The starting design is an 85-residue minibinder against an AcrR family transcriptional regulator from Clostridium.

Starting design: SFSPEYLRDLRPLFLRFLREQPASGESNAPASSPFGDLSASPEETAILRRLARRLIELIDAGDTDSPEFSDTFHAFFRRLKRGRR

Target: MDKEVRKPQQKRSIEKKKRILDAANTLLLKNGYYDITTADIAKAAGLSTGTVYAYFKDKKDILLSSLYESSKSFREQTLNELDKISQNDNPVNTIKNVLQIFIKFHTSYPKKYHDELMSLSYIDEDVRGFFENIKNTMMDAVVKHLKKCGINLKHEKEQSFLIYSLIENIEDELVFDIYPDLNKNILIDECARVIVNMIMD

Modelled complex:
């Protein structure tokens, strides 16, 4: 008797949770983390503050849940692009497109929100642990996906470490312009070639 | 403009950096510190300490909307990230 009633209630609960996170993501991108409240999120979602607290412990729980959904979408886009590597005569172009997905994800946040997230990773252990977990989850997912595409890394841990280090350096250079004489497009192209040589050697 | 809540979280971060990365070159950083084992030279550490002190001064003076604050903030985190490589 209760199974069918609970099934619709579970679906509505999932939909309300998603609505709260979508509203939160919009406000986070517009105003940053510190300048919004759970009341602001509730209003934007068309729900009461009490309803928001039924799903989320506090504003940090909402932040991390919103970032998790963004990271899941980022991972799905990355893996979908990687699918082309076994079907494409130009694997360098596939890896270049993957790099563009990484760059867009890490540079698309407004400066205020980006700066808050950067400092929060040093301020708050839960935020730091979350970002470490997201990085490790992506590394594992990419390696598994490459295996499904017929690409087996000879030194999985070491090559994953080097590839991620290359990507992080590109992202840092694009954000901080440490070496202003470097042509950024050439840098991205050469990075893609190095990665292809590493994974398809 | 930065919120008072953000500045209250941010200021202790720079104070903690100064405690964990002392001028004498002796490290008091715990193993689980977010700053970790910095591979920075004594000269780089001195620069990071100067930047952290300046950020605290700007926060205490209420001068956080200035270009100096923004430049100093990004210089600190840029150098901090490189030092952990």
């Amino acid at each position: 008797m209760d199974k069918e009633v609970r099934k619709p209630q579970q679906k509505r609960s999932i939909e309300k949770k998603k609505r709260i996170l979508d509203a939160a993501n919009t406000l986070l991108l517009k105003n940053g983390y510190y300048d919004i409240t759970t009341a602001d999120i509730a209003k934007a979602a068309g729900l009461s503050t009490g309803t928001v607290y039924a799903y989320f412990k506090d504003k940090k729980d909402i932040l991390l849940s919103s970032l998790y959904e963004s990271s899941k979408s980022f991972r799905e886009q990355t893996l979908n692009e990687l699918d082309k590597i076994s079907q494409n005569d130009n694997p360098v172009n596939t890896i270049k497109n993957v790099l563009q997905i990484f760059i867009k994800f890490h540079t698309s946040y407004p400066k205020k929100y980006h700066d808050e997230l950067m400092s929060l990773s040093y301020i708050d252990e839960d935020v730091r642990g979350f970002f470490e977990n997201i990085k490790n989850t992506m590394m594992d997912a990419v390696v598994k996906h490459l295996k499904k595409c017929g690409i087996n890394l000879k030194h999985e841990k070491e090559q994953s470490f080097l590839i991620y280090s290359l990507i992080e350096n590109i992202e840092d250079e694009l954000v901080f312009d440490i070496y202003p004489d470097l042509n950024k497009n050439i840098l991205i192209d050469e990075c893609a070639r190095v990665i292809v040589n590493m994974i398809m050697d | 403009s930065f919120s008072p809540e953000y500045l209250r979280d941010l200021r202790p971060l720079f104070l903690r950096f100064l405690r964990e990365q002392p001028a004498s070159g002796e490290s008091n950083a715990p193993a689980s510190s977010p700053f970790g084992d910095l591979s920075a030279s004594p000269e780089e550490t001195a620069i990071l300490r100067r930047l952290a002190r300046r950020l605290i001064e700007l926060i205490d003076a209420g001068d956080t909307d200035s270009p100096e604050f923004s430049d100093t903030f990004h210089a600190f985190f840029r150098r901090l990230k490189r030092g952990r490589r």

Binder helix 1 lies against the target's Y34, E116, S119, Y122 and I123, and a binder loop also reaches Y122. Helix 3 runs along the target from K111 to Y122 and meets its D172, F176 and I178. All structures and outcomes here are a model's predictions, not laboratory measurements. Mutations always refer to the binder.

## Candidate 1

What does adding a hydroxyl in helix 3, through F77->Y, do?

Result: It scores above the starting design and is carried forward. The ring still rests on target M118, S119 and Y122, and a new hydrogen bond to S119 may explain the gain.

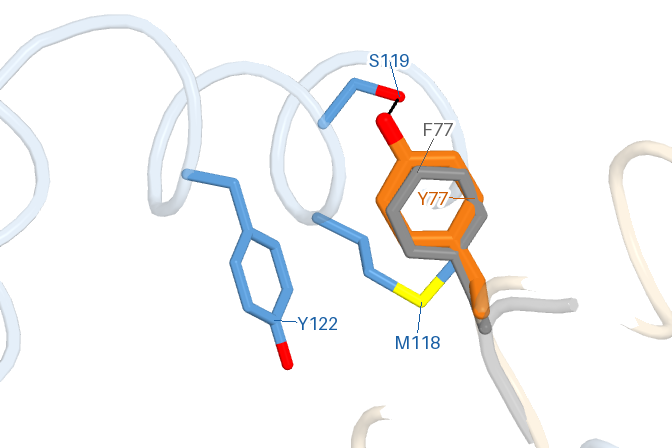
F77->Y, with the old side chain in gray, the new one in orange, and target M118, S119 and Y122 in blue. Each close-up shows one of several predicted models, with close polar atoms joined by dashes; only those that persist from model to model count as bonds in the text.

## Candidate 2

How does P34->R/L80->M, in the loop and helix 3, fare?

Result: The pair scores far below the best design so far. Both positions still touch target Y122, and R34 keeps proline's contact with target R128, but binder Y77 loses its hydrogen bond. A looser loop or repulsion between the arginines could contribute.

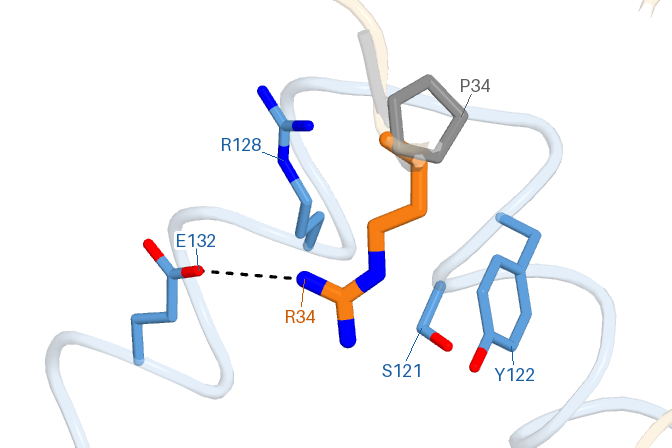
P34->R beside target S121, Y122, R128 and E132.

## Candidate 3

What happens when D9->V removes a charge from helix 1?

Result: It is predicted to destabilize the complex greatly. Valine keeps the packing against target Y34 and I123 but cannot make aspartate's hydrogen bond to Y34, a likely cost. Binder Y77 also loses its bond to target S119.

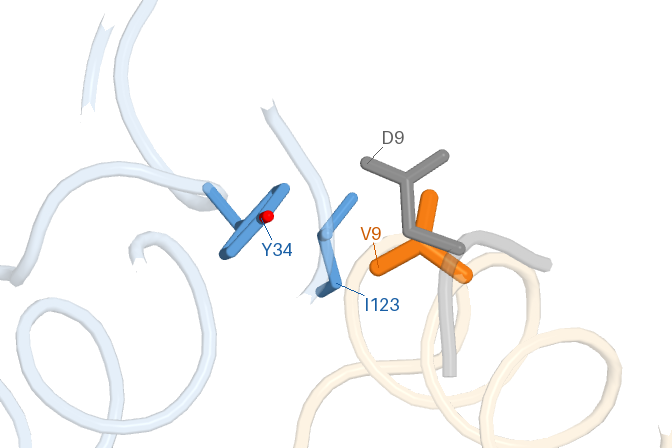
D9->V beside target Y34 and I123.

## Candidate 4

Where do the loop mutations P34->Q/R84->G leave the design?

Result: It scores below the best design so far. Q34 trades packing on target Y122 for a hydrogen bond to its backbone, while G84 gives up a faint contact with that residue. Both mutations add flexibility, which may outweigh the new bond.

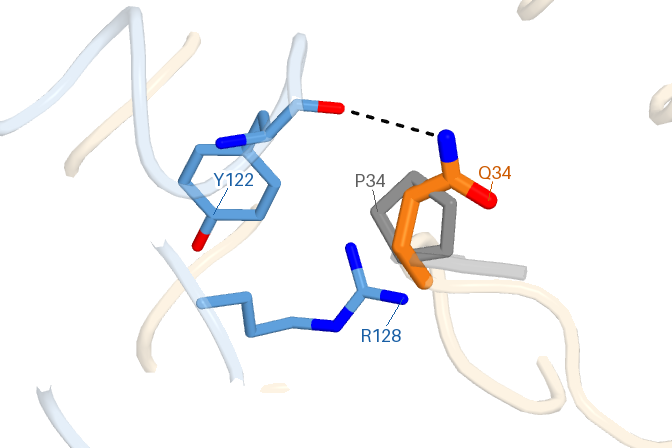
P34->Q with target Y122 and R128.

## Candidate 5

Does making helix 3 more hydrophobic with R82->I matter?

Result: It scores about level with the best design so far and is not kept. Packing against target I178 replaces a hydrogen bond to target Y179, apparently an even trade.

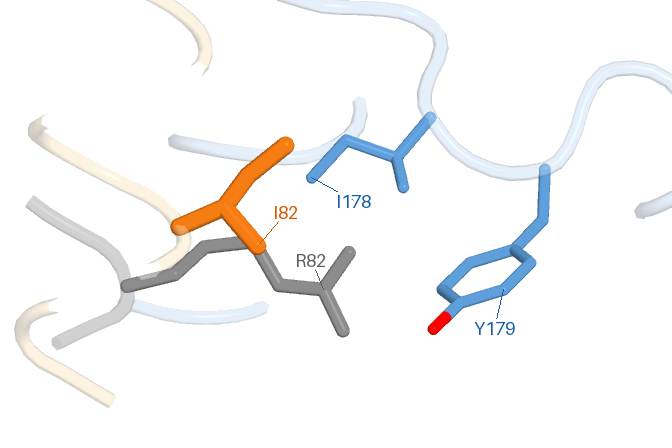
R82->I near target I178 and Y179.

## Candidate 6

What follows from L10->G/R82->K, in helices 1 and 3?

Result: The candidate scores far below the best design so far and cannot be placed reliably on the target. Previously, L10 grazes target S119 and I123, and R82 bonds to target Y179. Glycine may weaken helix 1, though neither mutation is tested alone.

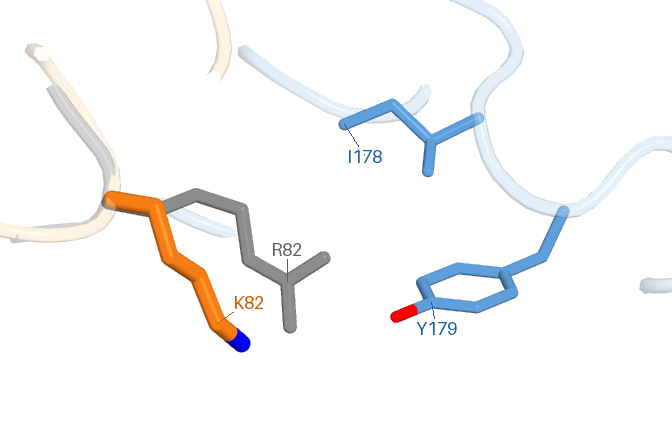
R82->K, overlaid on the earlier design's pose, near target I178 and Y179.

## Candidate 7

How do rings in those helices, L10->H/L80->F, affect the complex?

Result: Strong destabilization is predicted. The leucines lie by target I123 and Y122 respectively, where rigid rings might fit poorly, but the new arrangement is too uncertain to tell.

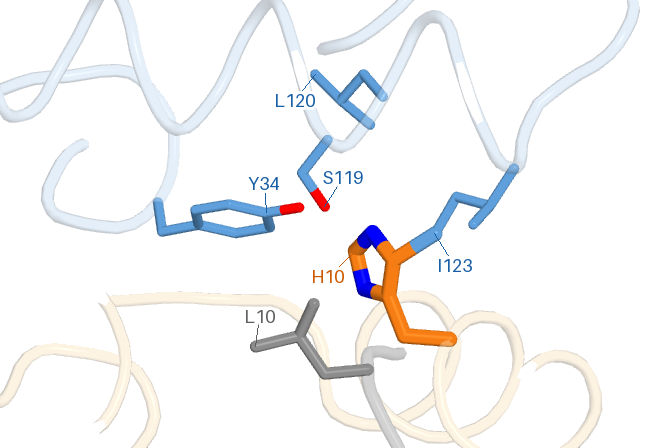
L10->H among target Y34, S119, L120 and I123.

## Candidate 8

What comes of changing adjacent loop residues with P34->N/F35->M?

Result: This scores far below the best design so far, with no dependable binding geometry. The original P34 sits against target Y122 and R128, and F35 brushes Y122, so together they may shape the loop for this patch.

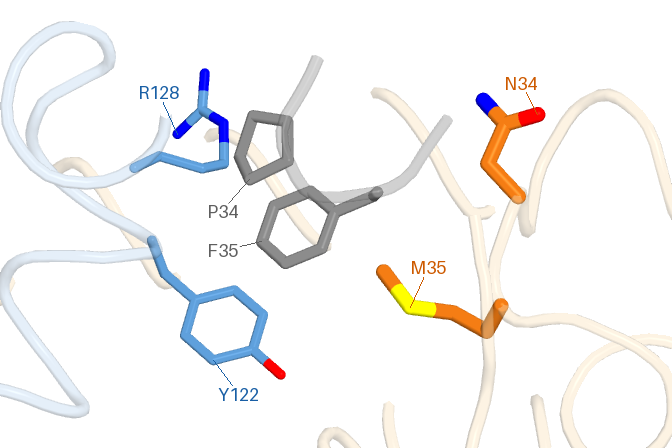
P34->N/F35->M, superposed on the earlier design's pose, by target Y122 and R128.

## Candidate 9

What is the effect of Y6->V/K81->R, in helices 1 and 3?

Result: The pair is predicted to destabilize the complex severely, leaving its geometry unresolved. Valine lacks Y6's ring, which lies on target Y34 and E116, and its hydroxyl, which bonds to target S119. Arginine could in principle keep K81's salt bridge to target D172, so tyrosine's loss is the likelier, though unproven, cause.

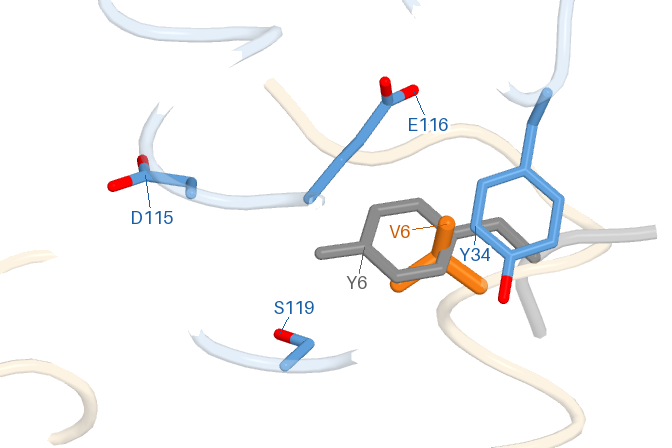
Y6->V facing target Y34, D115, E116 and S119.

## Candidate 10

How does an acid in helix 3, L80->E, compare?

Result: It scores below the best design so far. Glutamate keeps leucine's contact with target Y122 and adds a hydrogen bond, but binder Y77 loses touch with target S119, and binder D9 with target I123. The bond may not repay those losses and the partial burial of a charge.

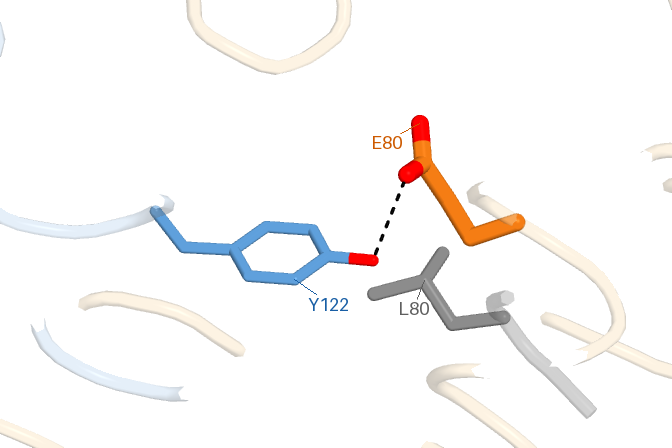
L80->E next to target Y122.

## Candidate 11

What does combining Y77->F/R82->I in helix 3 give?

Result: It scores far below the best design so far and finds no trustworthy placement. The side chains that bond to target S119 and Y179 are both replaced. Since R82->I alone is neutral, the hydroxyl seems important in this setting.

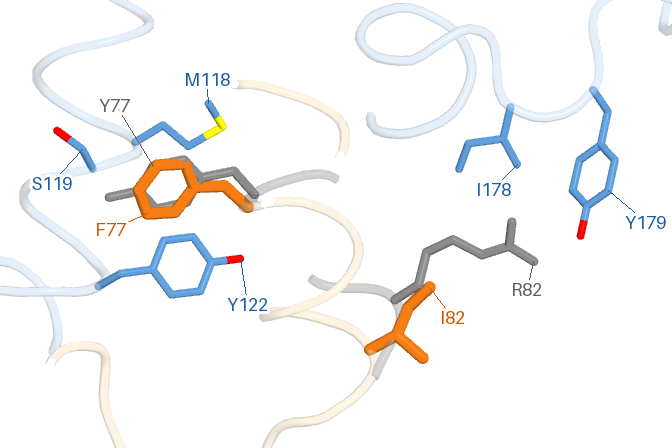
Y77->F/R82->I with target M118, S119, Y122, I178 and Y179.

## Candidate 12

How does the design respond to F35->P/L80->F, in the loop and helix 3?

Result: A large destabilization is predicted, and the new contacts cannot be read with confidence. Both original residues meet target Y122, F35 only lightly. Proline might distort the loop, or phenylalanine might crowd the site.

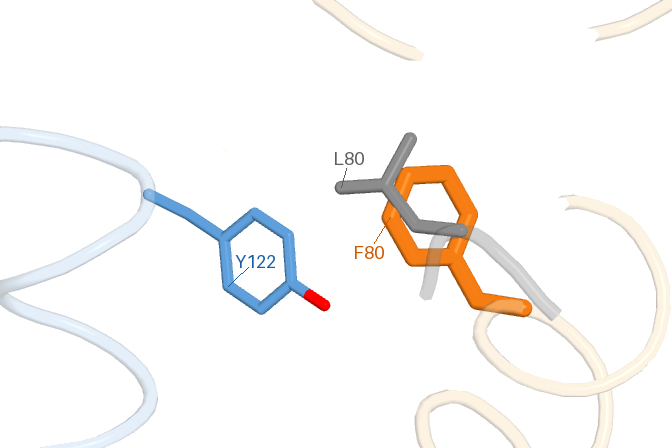
L80->F beside target Y122.

## Candidate 13

What about L80->Y/R84->K, in helix 3 and the tail beyond it?

Result: The pair scores below the best design so far. Y80 still leans on target Y122, but K84 loses arginine's marginal contact there, and binder Y77 stops packing against target S119. A bulkier residue 80 may shift the helix.

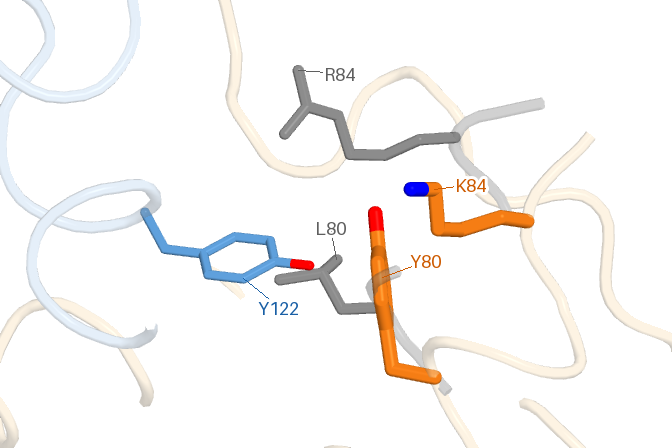
L80->Y/R84->K around target Y122.

## Candidate 14

What happens with S41->P/Y77->F, in the loop and helix 3?

Result: The pair is predicted to stabilize the complex, and both mutations are kept. F77 stays on target M118, S119 and Y122 without the hydrogen bond, and residue 41 has no lasting target contact before or after, so contacts do not explain the gain. Only P41 now differs from the starting design, which points to the proline, perhaps through loop stiffening.

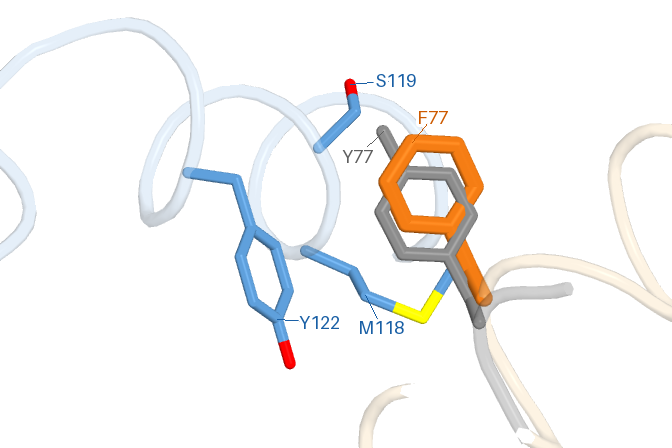
Y77->F against target M118, S119 and Y122.

## Candidate 15

How does L10->A/R78->W, smaller in helix 1 and bulkier in helix 3, perform?

Result: It scores far below the best design so far. Alanine scarcely reaches target I123, where leucine packs, while tryptophan retains arginine's contacts with target F176 and I178. Either the lost packing or the lost charge could be responsible.

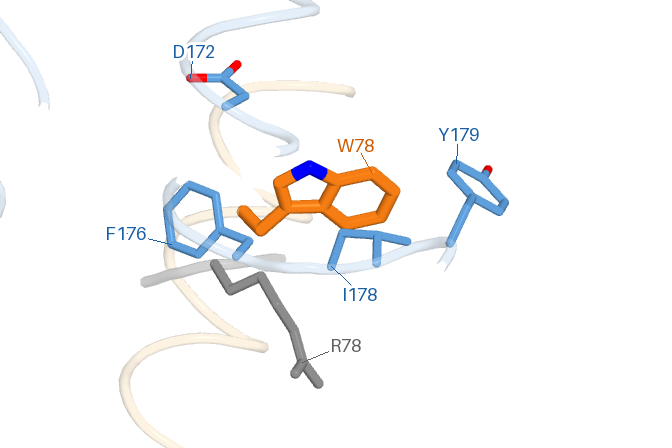
R78->W near target D172, F176, I178 and Y179.

## Candidate 16

What do opposite charges in helix 3, S70->D/H74->R, bring?

Result: The candidate scores above the best design so far and replaces it. S70 has no persistent target contact, whereas D70 forms a salt bridge with target K111. R74 exchanges histidine's hydrogen bonds to target K111 and D115 for a salt bridge to D115, and lies against both residues and target F176. Each new charge also sits near a like one, but the attractions appear to prevail. Neither mutation can be credited alone.

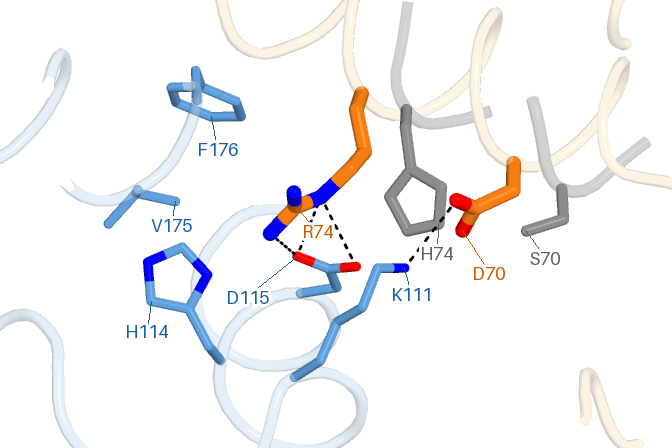
S70->D/H74->R with target K111, H114, D115, V175 and F176.

## What the target wants

Candidate 16 is the overall best, carrying S41->P/S70->D/H74->R. It scores far above the starting design, and its interface is predicted with confidence.

Final design: SFSPEYLRDLRPLFLRFLREQPASGESNAPASSPFGDLSAPPEETAILRRLARRLIELIDAGDTDSPEFDDTFRAFFRRLKRGRR

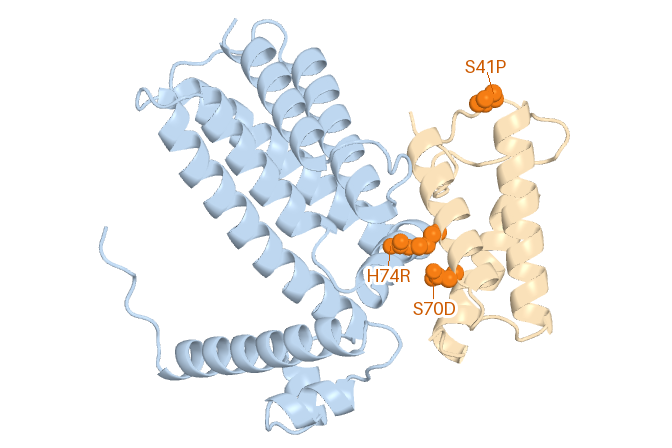
The final complex, with the target in pale blue, the binder in pale orange and side chains that differ from the start as orange spheres.

The predictions favor hydrogen bonding from binder Y6 and D9 to target S119 and Y34, beside nonpolar packing from binder L10, L13, P34 and L80 around target Y122 and I123. Binder position 77 suits an aromatic ring, with a hydroxyl whose value depends on context. Along helix 3, they favor an acid at 70 and bases at 74 and 81, opposite target K111, D115 and D172, with binder R78 resting on target F176 and I178. Proline is favored at binder position 41, which makes no steady target contact.

The predictions disfavor valine at binder position 9 and glutamate at 80. Replacing binder Y6, L10, P34, F35, R78 or K81, or enlarging L80, also looks risky, although that evidence comes only from paired mutations.